Interviewer: The surface this nanobody covers is a stretch of helices, bordered by strands and loops, on a bacterial FAS1-like dehydratase domain-containing protein.

The target sequence is: MAVHGPDLVGRRFSSNHTRSVTAEAISTFAAAIGADSRFTPPTFLISFSVAAAEEFLPTIGFDWTRVVHGDQRFVHHRDVRAGDELSYSSEIESYKNLAGNEFVSIRTDFISALDGESISSTWSTLVFRGEQS

The starting nanobody is: ELQLVESGGGLVQAGGSLTVSCAASGFTFRFNMMGWSRQAPGKERELVAVIDLGGSTNYADTVKGRFTISRDNAKNTLYLQMNSLKPEDTAMYYCAKYGIKGDDFVPYWGQGTQVTVSG

Predicted structure:
């Protein structure tokens, strides 16, 4: 049985560190996906978004080893650029238990640590498999 | 402790097939982009294939249509099926994890497995 319920909605996590975006990181990601390295791929923040969820969800009792599905959605207020220093915060936007499986939606907002500018928001929609279903 | 352990390399005749695999541990496998690179003697390491979190793949032009990357998230294992092998495919094949280390998105490499294509 899941130990969580809808009272998780609105729970928040804020980073206590920043992550730098380097030209090398952008070009490595672009090369790996076969994209033009002169431009930041729209999906560049996917690893950062997953890492944020992995930092947050275990602190509130989710077993990360049980995750069986994950989706990412992005809204960019501007392009992520080399030289950006990212701080981020996450919020649980929805929670649902359906037949023992837990469906969690997390919004993460990426902000410039240098001037507070909003850069991008990401939504991670994750499914955690229950033991009894 | 992050570990990538490649296996399945060996000697194979030209035109033959071989599967190499990579057992991964110490990180959340299903949420990392994974790939294969190779390095032939006297050459620079080159990207061979990548598979992302959602299963989308990218291949070097030199291997398209002959090689297939796949992953088994339940077993934390990455695979490369190599068909129609050519002598120029001879190389050390490295498993790669693409992810964040500190502030950088960088590959972490395994120890490699040797593939040698003769004839």
């Amino acid at each position: 049985m899941a130990v969580h319920g809808p009272d998780l909605v609105g729970r928040r996590f804020s980073s206590n560190h920043t992550r730098s975006v380097t030209a090398e990181a952008i070009s490595t990601f672009a090369a790996a996906i076969g994209a033009d390295s002169r431009f930041t791929p729209p999906t560049f923040l996917i690893s950062f978004s997953v890492a944020a969820a992995e930092e947050f969800l275990p602190t509130i009792g989710f077993d990360w080893t049980r995750v069986v599905h994950g989706d990412q959605r992005f809204v960019h207020h501007r392009d992520v650029r080399a030289g950006d220093e990212l701080s981020y915060s996450s919020e649980i936007e929805s929670y649902k238990n359906l037949a023992g499986n837990e469906f969690v939606s997390i919004r993460t907002d990426f902000i410039s640590a240098l001037d507070g500018e909003s850069i991008s928001s990401t939504w991670s929609t994750l499914v955690f498999r229950g033991e009894q279903s | 402790e992050l570990q990538l352990v490649e296996s399945g390399g060996g000697l194979v005749q030209a035109g033959g097939s071989l599967t190499v695999s990579c057992a991964a541990s110490g990180f959340t496998f299903r949420f990392n982009m994974m790939g294969w690179s190779r390095q032939a003697p006297g050459k620079e390491r080159e990207l061979v294939a990548v598979i992302d979190l959602g299963g989308s793949t990218n291949y070097a032009d030199t291997v398209k249509g002959r090689f297939t990357i796949s992953r088994d998230n339940a077993k934390n294992t990455l695979y490369l099926q190599m068909n129609s092998l050519k002598p120029e495919d001879t190389a050390m094949y490295y498993c790669a994890k693409y992810g964040i280390k500190g502030d950088d998105f960088v590959p972490y490499w395994g120890q490699g497995t040797q593939v040698t294509v003769s004839g």

How should we read the variants?

Designer: Each is compared with the best design so far. All structures and binding effects are computed estimates that experiments would need to confirm. Numbering runs sequentially along each chain, without an antibody scheme.

Interviewer: The first round is I100P, in CDR3. Which better describes the prediction, a stronger binder than the start or a weaker one?

Designer: A weaker one. The binder's Ile100 rests against target Arg19, Ser47 and Phe48, whereas the proline variant cannot be placed reliably. Proline probably covers less surface and constrains the loop, so isoleucine stays.

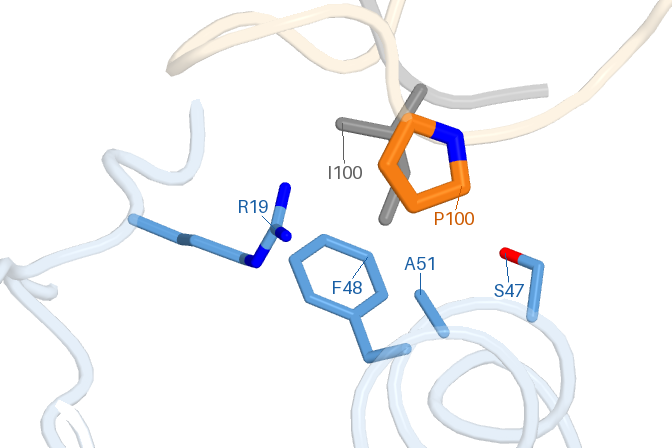
I100P is shown by target Arg19, Ser47 and Phe48, with the old side chain gray, the new one orange and target residues blue. Throughout, dashed lines are the polar contacts of just the one model drawn; a bond that most other predictions lack is treated as absent in the text.

Interviewer: Is N32Y, in CDR1, predicted to bind more strongly or more weakly?

Designer: Far more strongly, and it carries forward. The binder's Asn32 has no steady contact, but tyrosine hydrogen-bonds to target Glu54, presumably thanks to its longer reach. Elsewhere, binder Arg30 and Asp103 gain bonds to the backbone of target Val68 and Ser20, respectively, while binder Thr28 loses its bond to Glu54.

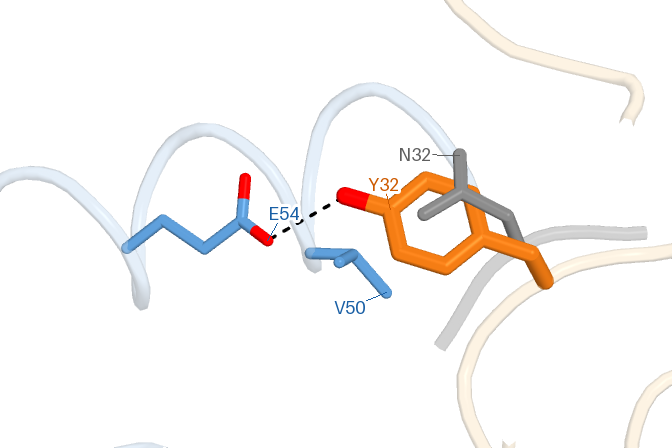
N32Y is shown with target Val50 and Glu54.

Interviewer: What does N58F+I100T do to the predicted affinity?

Designer: It lowers it sharply, leaving no dependable pose. Before the change, Asn58 in CDR2 hydrogen-bonds to the backbone of target Ala31 and Ala32, and binder Ile100 lies against target Ser47 and Phe48. Phenylalanine cannot make those bonds and threonine offers less nonpolar surface, so either could be responsible.

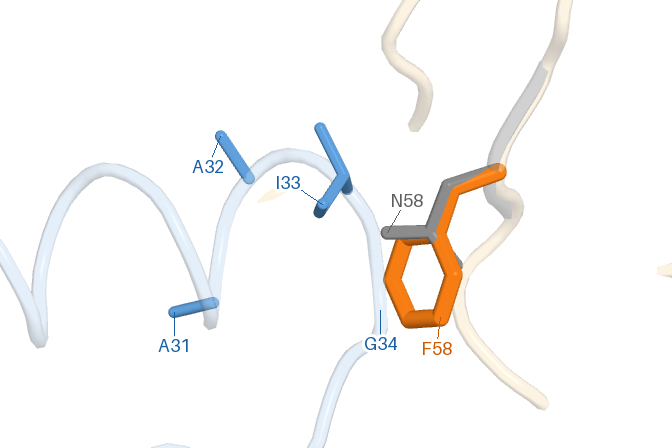
N58F is shown by target Ala31, Ala32 and Ile33, with the variant laid onto the earlier design's pose.

Interviewer: Which way does the computed affinity move with F31N?

Designer: Steeply downward. Phe31 in CDR1 nestles among target Val50, Trp64, Val67, Gly70 and Leu126. With asparagine, the binder's placement becomes uncertain, probably because a small polar amide suits this greasy patch poorly.

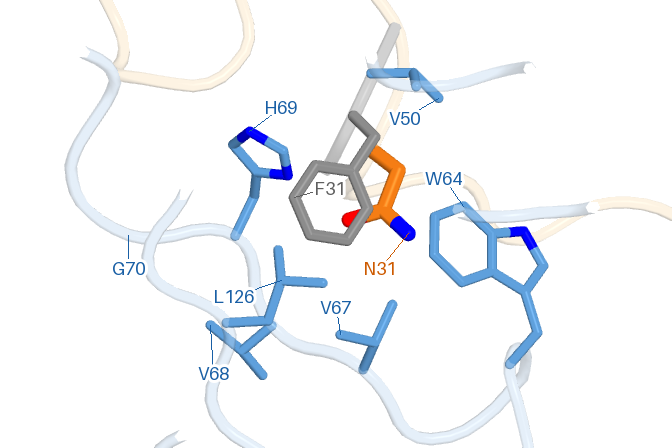
F31N is shown among target Val50, Trp64, Val67 and Leu126.

Interviewer: Is D103L better described as a stronger or a weaker predicted binder?

Designer: A much weaker one. Asp103 in CDR3 hydrogen-bonds to both the backbone and side chain of target Ser20. Leucine's side chain can do neither, which may explain why no convincing complex emerges.

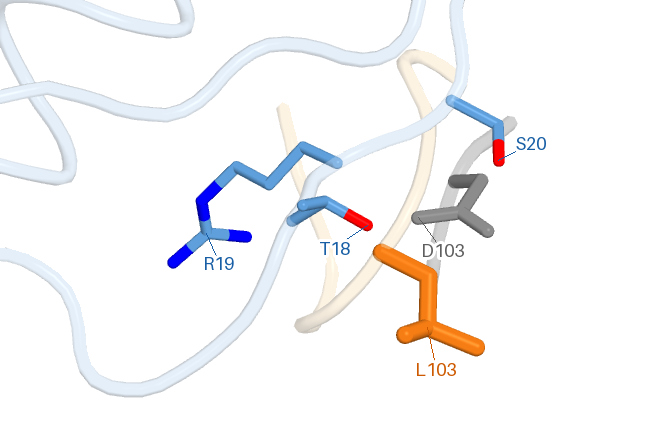
D103L is shown beside target Thr18, Arg19 and Ser20.

Interviewer: Is T28D expected to be stronger or weaker than the best design so far?

Designer: Far weaker, with no settled binding position. The binder's Thr28, in CDR1, touches and hydrogen-bonds to target Trp64. Aspartate may be costly because it brings a charge against that large aromatic ring.

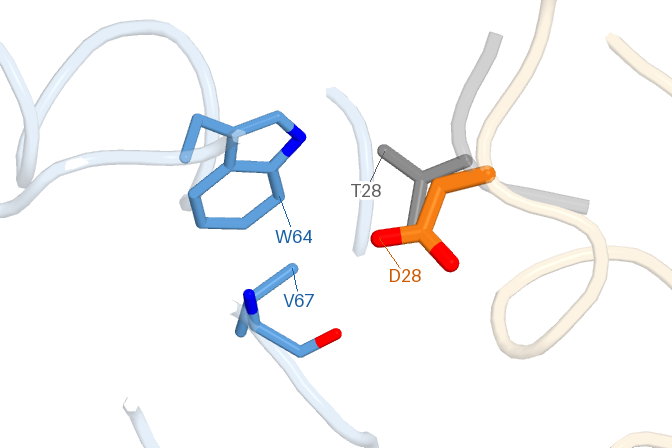
T28D is shown with target Trp64 and Val67.

Interviewer: What does T28P+R30L do to the modelled affinity?

Designer: It raises it, so both mutations join N32Y. Binder Pro28 gives up threonine's hydrogen bond and leans on target Trp64 and Thr65. Binder Leu30 loses arginine's bond to the target's Val68 backbone and lies along Val68 and His69. Binder Tyr32 also gains a bond to Trp64. Nonpolar packing seems to suit this edge, though neither mutation can take the credit alone.

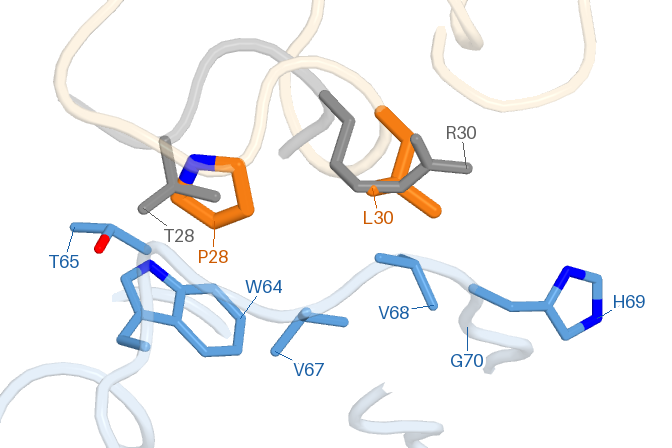
T28P+R30L is shown against target Trp64, Thr65, Val68 and His69.

Interviewer: In which direction does F27M+D103R send the predicted affinity?

Designer: Far downward. Binder residue 27, in CDR1, only grazes the target before and after. Binder Arg103 bonds to the side chain of target Ser20, where aspartate bonds to its backbone, and binder Ile100 loses target Ala51. The longer, oppositely charged residue may disturb CDR3, but this round cannot separate the mutations.

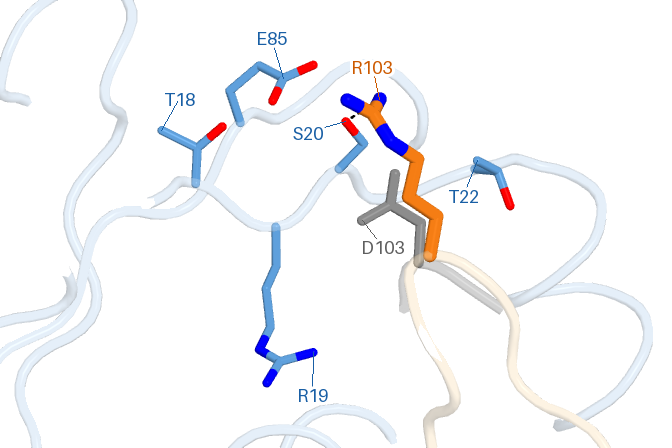
D103R is shown near target Arg19, Ser20 and Thr22.

Interviewer: Which fits the prediction for I100N+D104T, stronger binding or weaker?

Designer: Much weaker, and the variant has no trustworthy pose. Binder Ile100 covers target Ser47, Phe48 and Ala51, while binder Asp104 only brushes target Ala25. Losing isoleucine's packing is a plausible cause, though the other mutation may contribute.

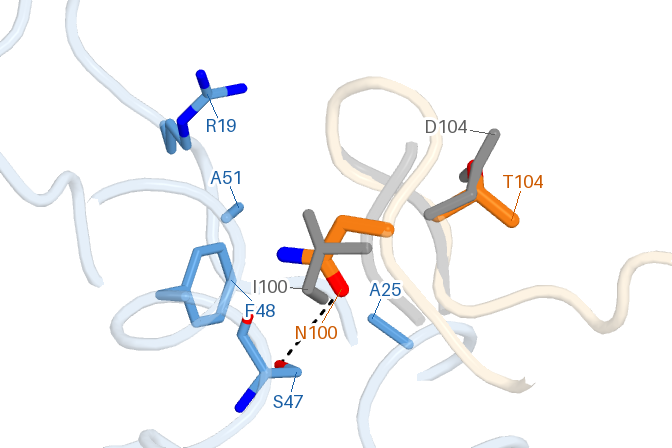
I100N+D104T is shown with target Ala25, Ser47, Phe48 and Ala51.

Interviewer: Is D103N+F105M modelled as a stronger or weaker binder?

Designer: Far weaker, with its docking unresolved. Asparagine removes the binder's charge beside target Ser20. Methionine replaces the CDR3 ring that sits against target Ala25, Thr28, Phe29 and Ser47. Both swaps look mild, yet either could undo a close fit.

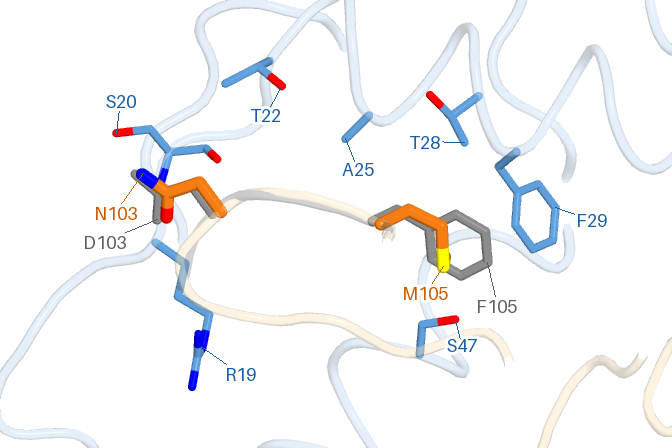
D103N+F105M is shown with target Ser20, Ala25, Thr28 and Phe29.

Interviewer: What does P28M do to the expected affinity?

Designer: It lowers it, so proline stays. Binder Pro28 touches target Trp64 and Thr65, while methionine reaches Ala53, Glu54, Leu57 and Trp64, and its backbone bonds to Glu54. However, binder Phe31 and Tyr32 lose their packing and hydrogen bond, respectively, with Trp64. Those losses may outweigh the gains.

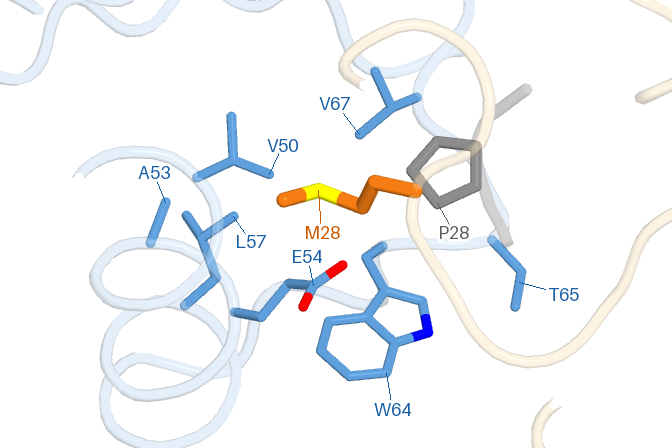
P28M is shown among target Ala53, Glu54, Leu57 and Trp64.

Interviewer: Which way does the predicted affinity go with I100E?

Designer: Sharply downward. Binder Ile100 presses against target Ser47, Phe48 and Ala51, but the glutamate variant finds no reliable position. A carboxylate would probably have to shed its water to occupy this largely nonpolar spot, with little in return.

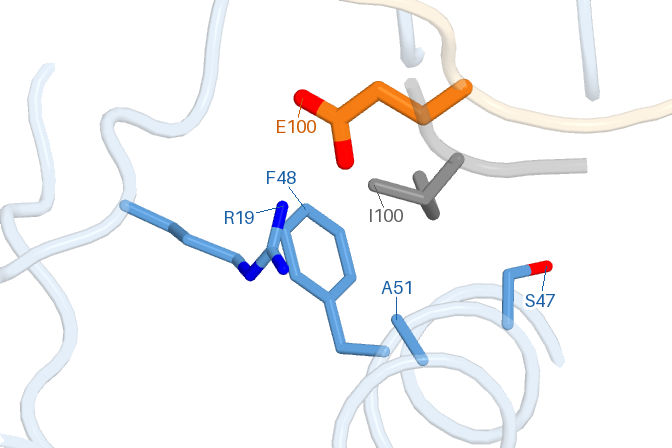
I100E is shown by target Ser47, Phe48 and Ala51, with the variant laid onto the earlier design's pose.

Interviewer: Would you call F31L a stronger or a weaker binder in the predictions?

Designer: A stronger one, and the mutation is kept. Binder Leu31 retains phenylalanine's contacts with target Trp64, Val67 and Leu126, but drops Gly70. The contacts alone don't explain the gain. Perhaps a smaller side chain fits more comfortably, provided it remains hydrophobic.

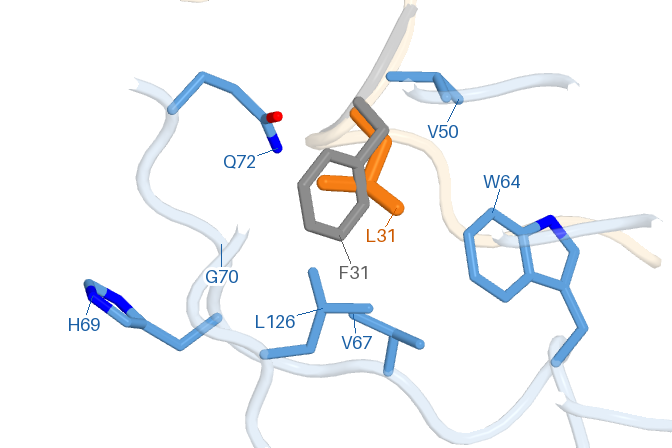
F31L is shown with target Trp64, Val67, Gly70 and Leu126.

Interviewer: Is D103M computed to be stronger or weaker than the best design so far?

Designer: Far weaker. Binder Asp103 sits against target Arg19 and Ser20 and bonds to the Ser20 backbone, whereas methionine merely skims target Ser20 and Thr22. As with leucine at this position, a nonpolar side chain appears unable to replace the carboxylate.

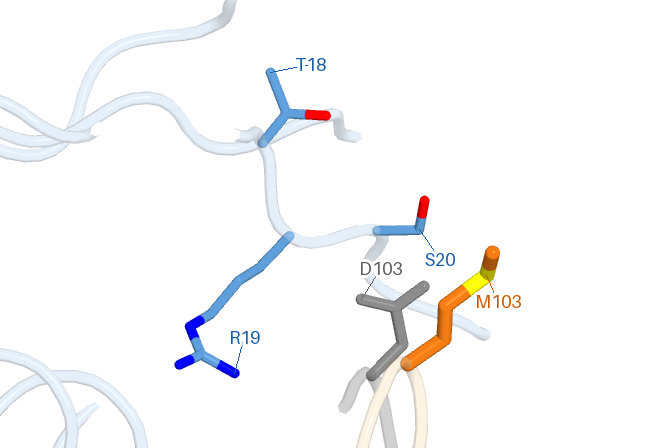
D103M is shown beside target Thr18, Arg19 and Ser20.

Interviewer: What does L30Q+I100Q do to the predicted affinity?

Designer: It lowers it greatly, despite new hydrogen bonds from binder Gln30 to the target's His69 backbone and from binder Gln100 to target Ser47. Those positions lose contact with target Val67 and Ala51, respectively. Binder Leu31 also loses target Leu126, and binder Tyr32 its bond to target Trp64. The new bonds probably don't repay the lost packing and the cost of taking amides out of water, though each mutation's share is unknown.

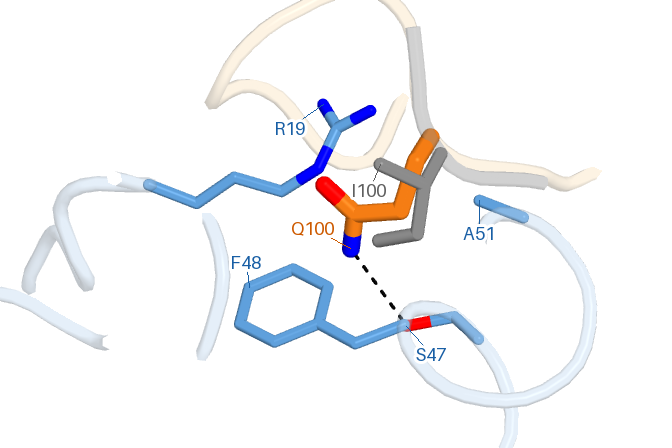
I100Q is shown with target Ser47, Phe48 and Ala51.

Interviewer: Which direction does the modelled affinity move with F105W?

Designer: Downward, so phenylalanine stays. Binder Trp105 keeps phenylalanine's contacts with target Ala25, Thr28 and Phe29, adds Phe48 and hydrogen-bonds to Ser47. But binder Asp103 loses its hold on target Ser20, and binder Tyr32 its bond to target Trp64. The larger ring may shift the binder enough to spoil contacts elsewhere.

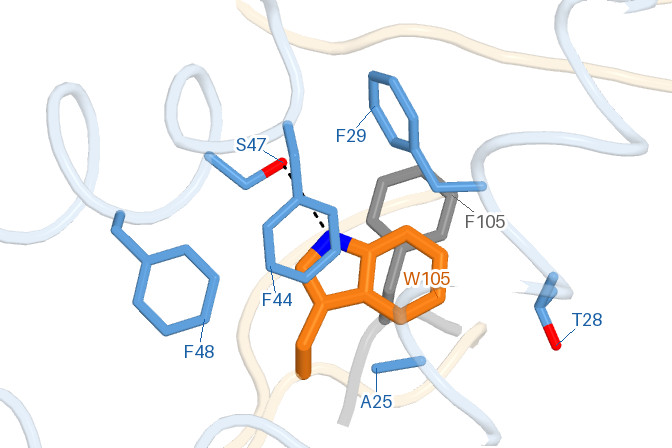
F105W is shown among target Ala25, Thr28, Phe29, Ser47 and Phe48.

Interviewer: Which design ranks best overall?

Designer: The one carrying T28P+R30L+F31L+N32Y, all in CDR1. It is predicted to bind far more strongly than the start, and its interface is modelled with confidence.

Its sequence is: ELQLVESGGGLVQAGGSLTVSCAASGFPFLLYMMGWSRQAPGKERELVAVIDLGGSTNYADTVKGRFTISRDNAKNTLYLQMNSLKPEDTAMYYCAKYGIKGDDFVPYWGQGTQVTVSG

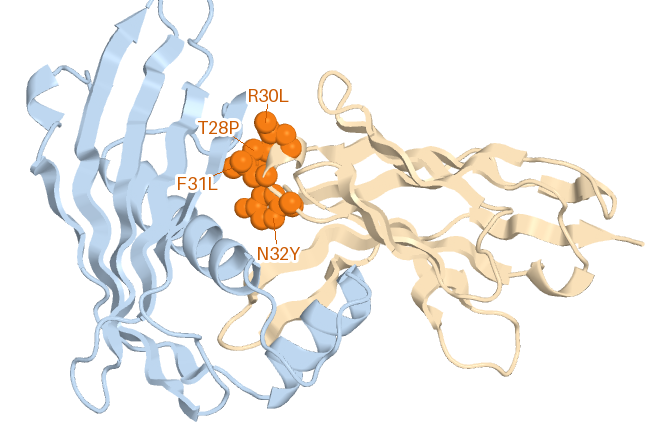
The whole final complex is shown with the target pale blue, the binder pale orange and the side chains that differ from the start as orange spheres.

Interviewer: What does this target want from a binder?

Designer: The predictions favor a compact, nonpolar CDR1 face, with binder Pro28, Leu30 and Leu31 covering the patch formed by target Trp64, Val67, Val68, His69 and Leu126. Beside them, they favor Tyr32, which can reach target Glu54 and Trp64 with hydrogen bonds. In CDR3, they favor aliphatic Ile100 against target Phe48 and Ala51, Asp103 bonded to the target's Ser20 backbone, and a phenylalanine-sized ring at 105 against target Phe29. Asn58 in CDR2 bonds to the backbone of target Ala31 and Ala32 and looks worth keeping, though no variant changes it alone.

On the binder, the predictions argue against a small polar residue at 31, proline or a charge at 100, nonpolar replacements at 103, aspartate or methionine at 28, and tryptophan at 105. Neutral polar residues at 100 also fare poorly, though always alongside another mutation. Extra contacts at one position seem of little use when they cost established ones elsewhere.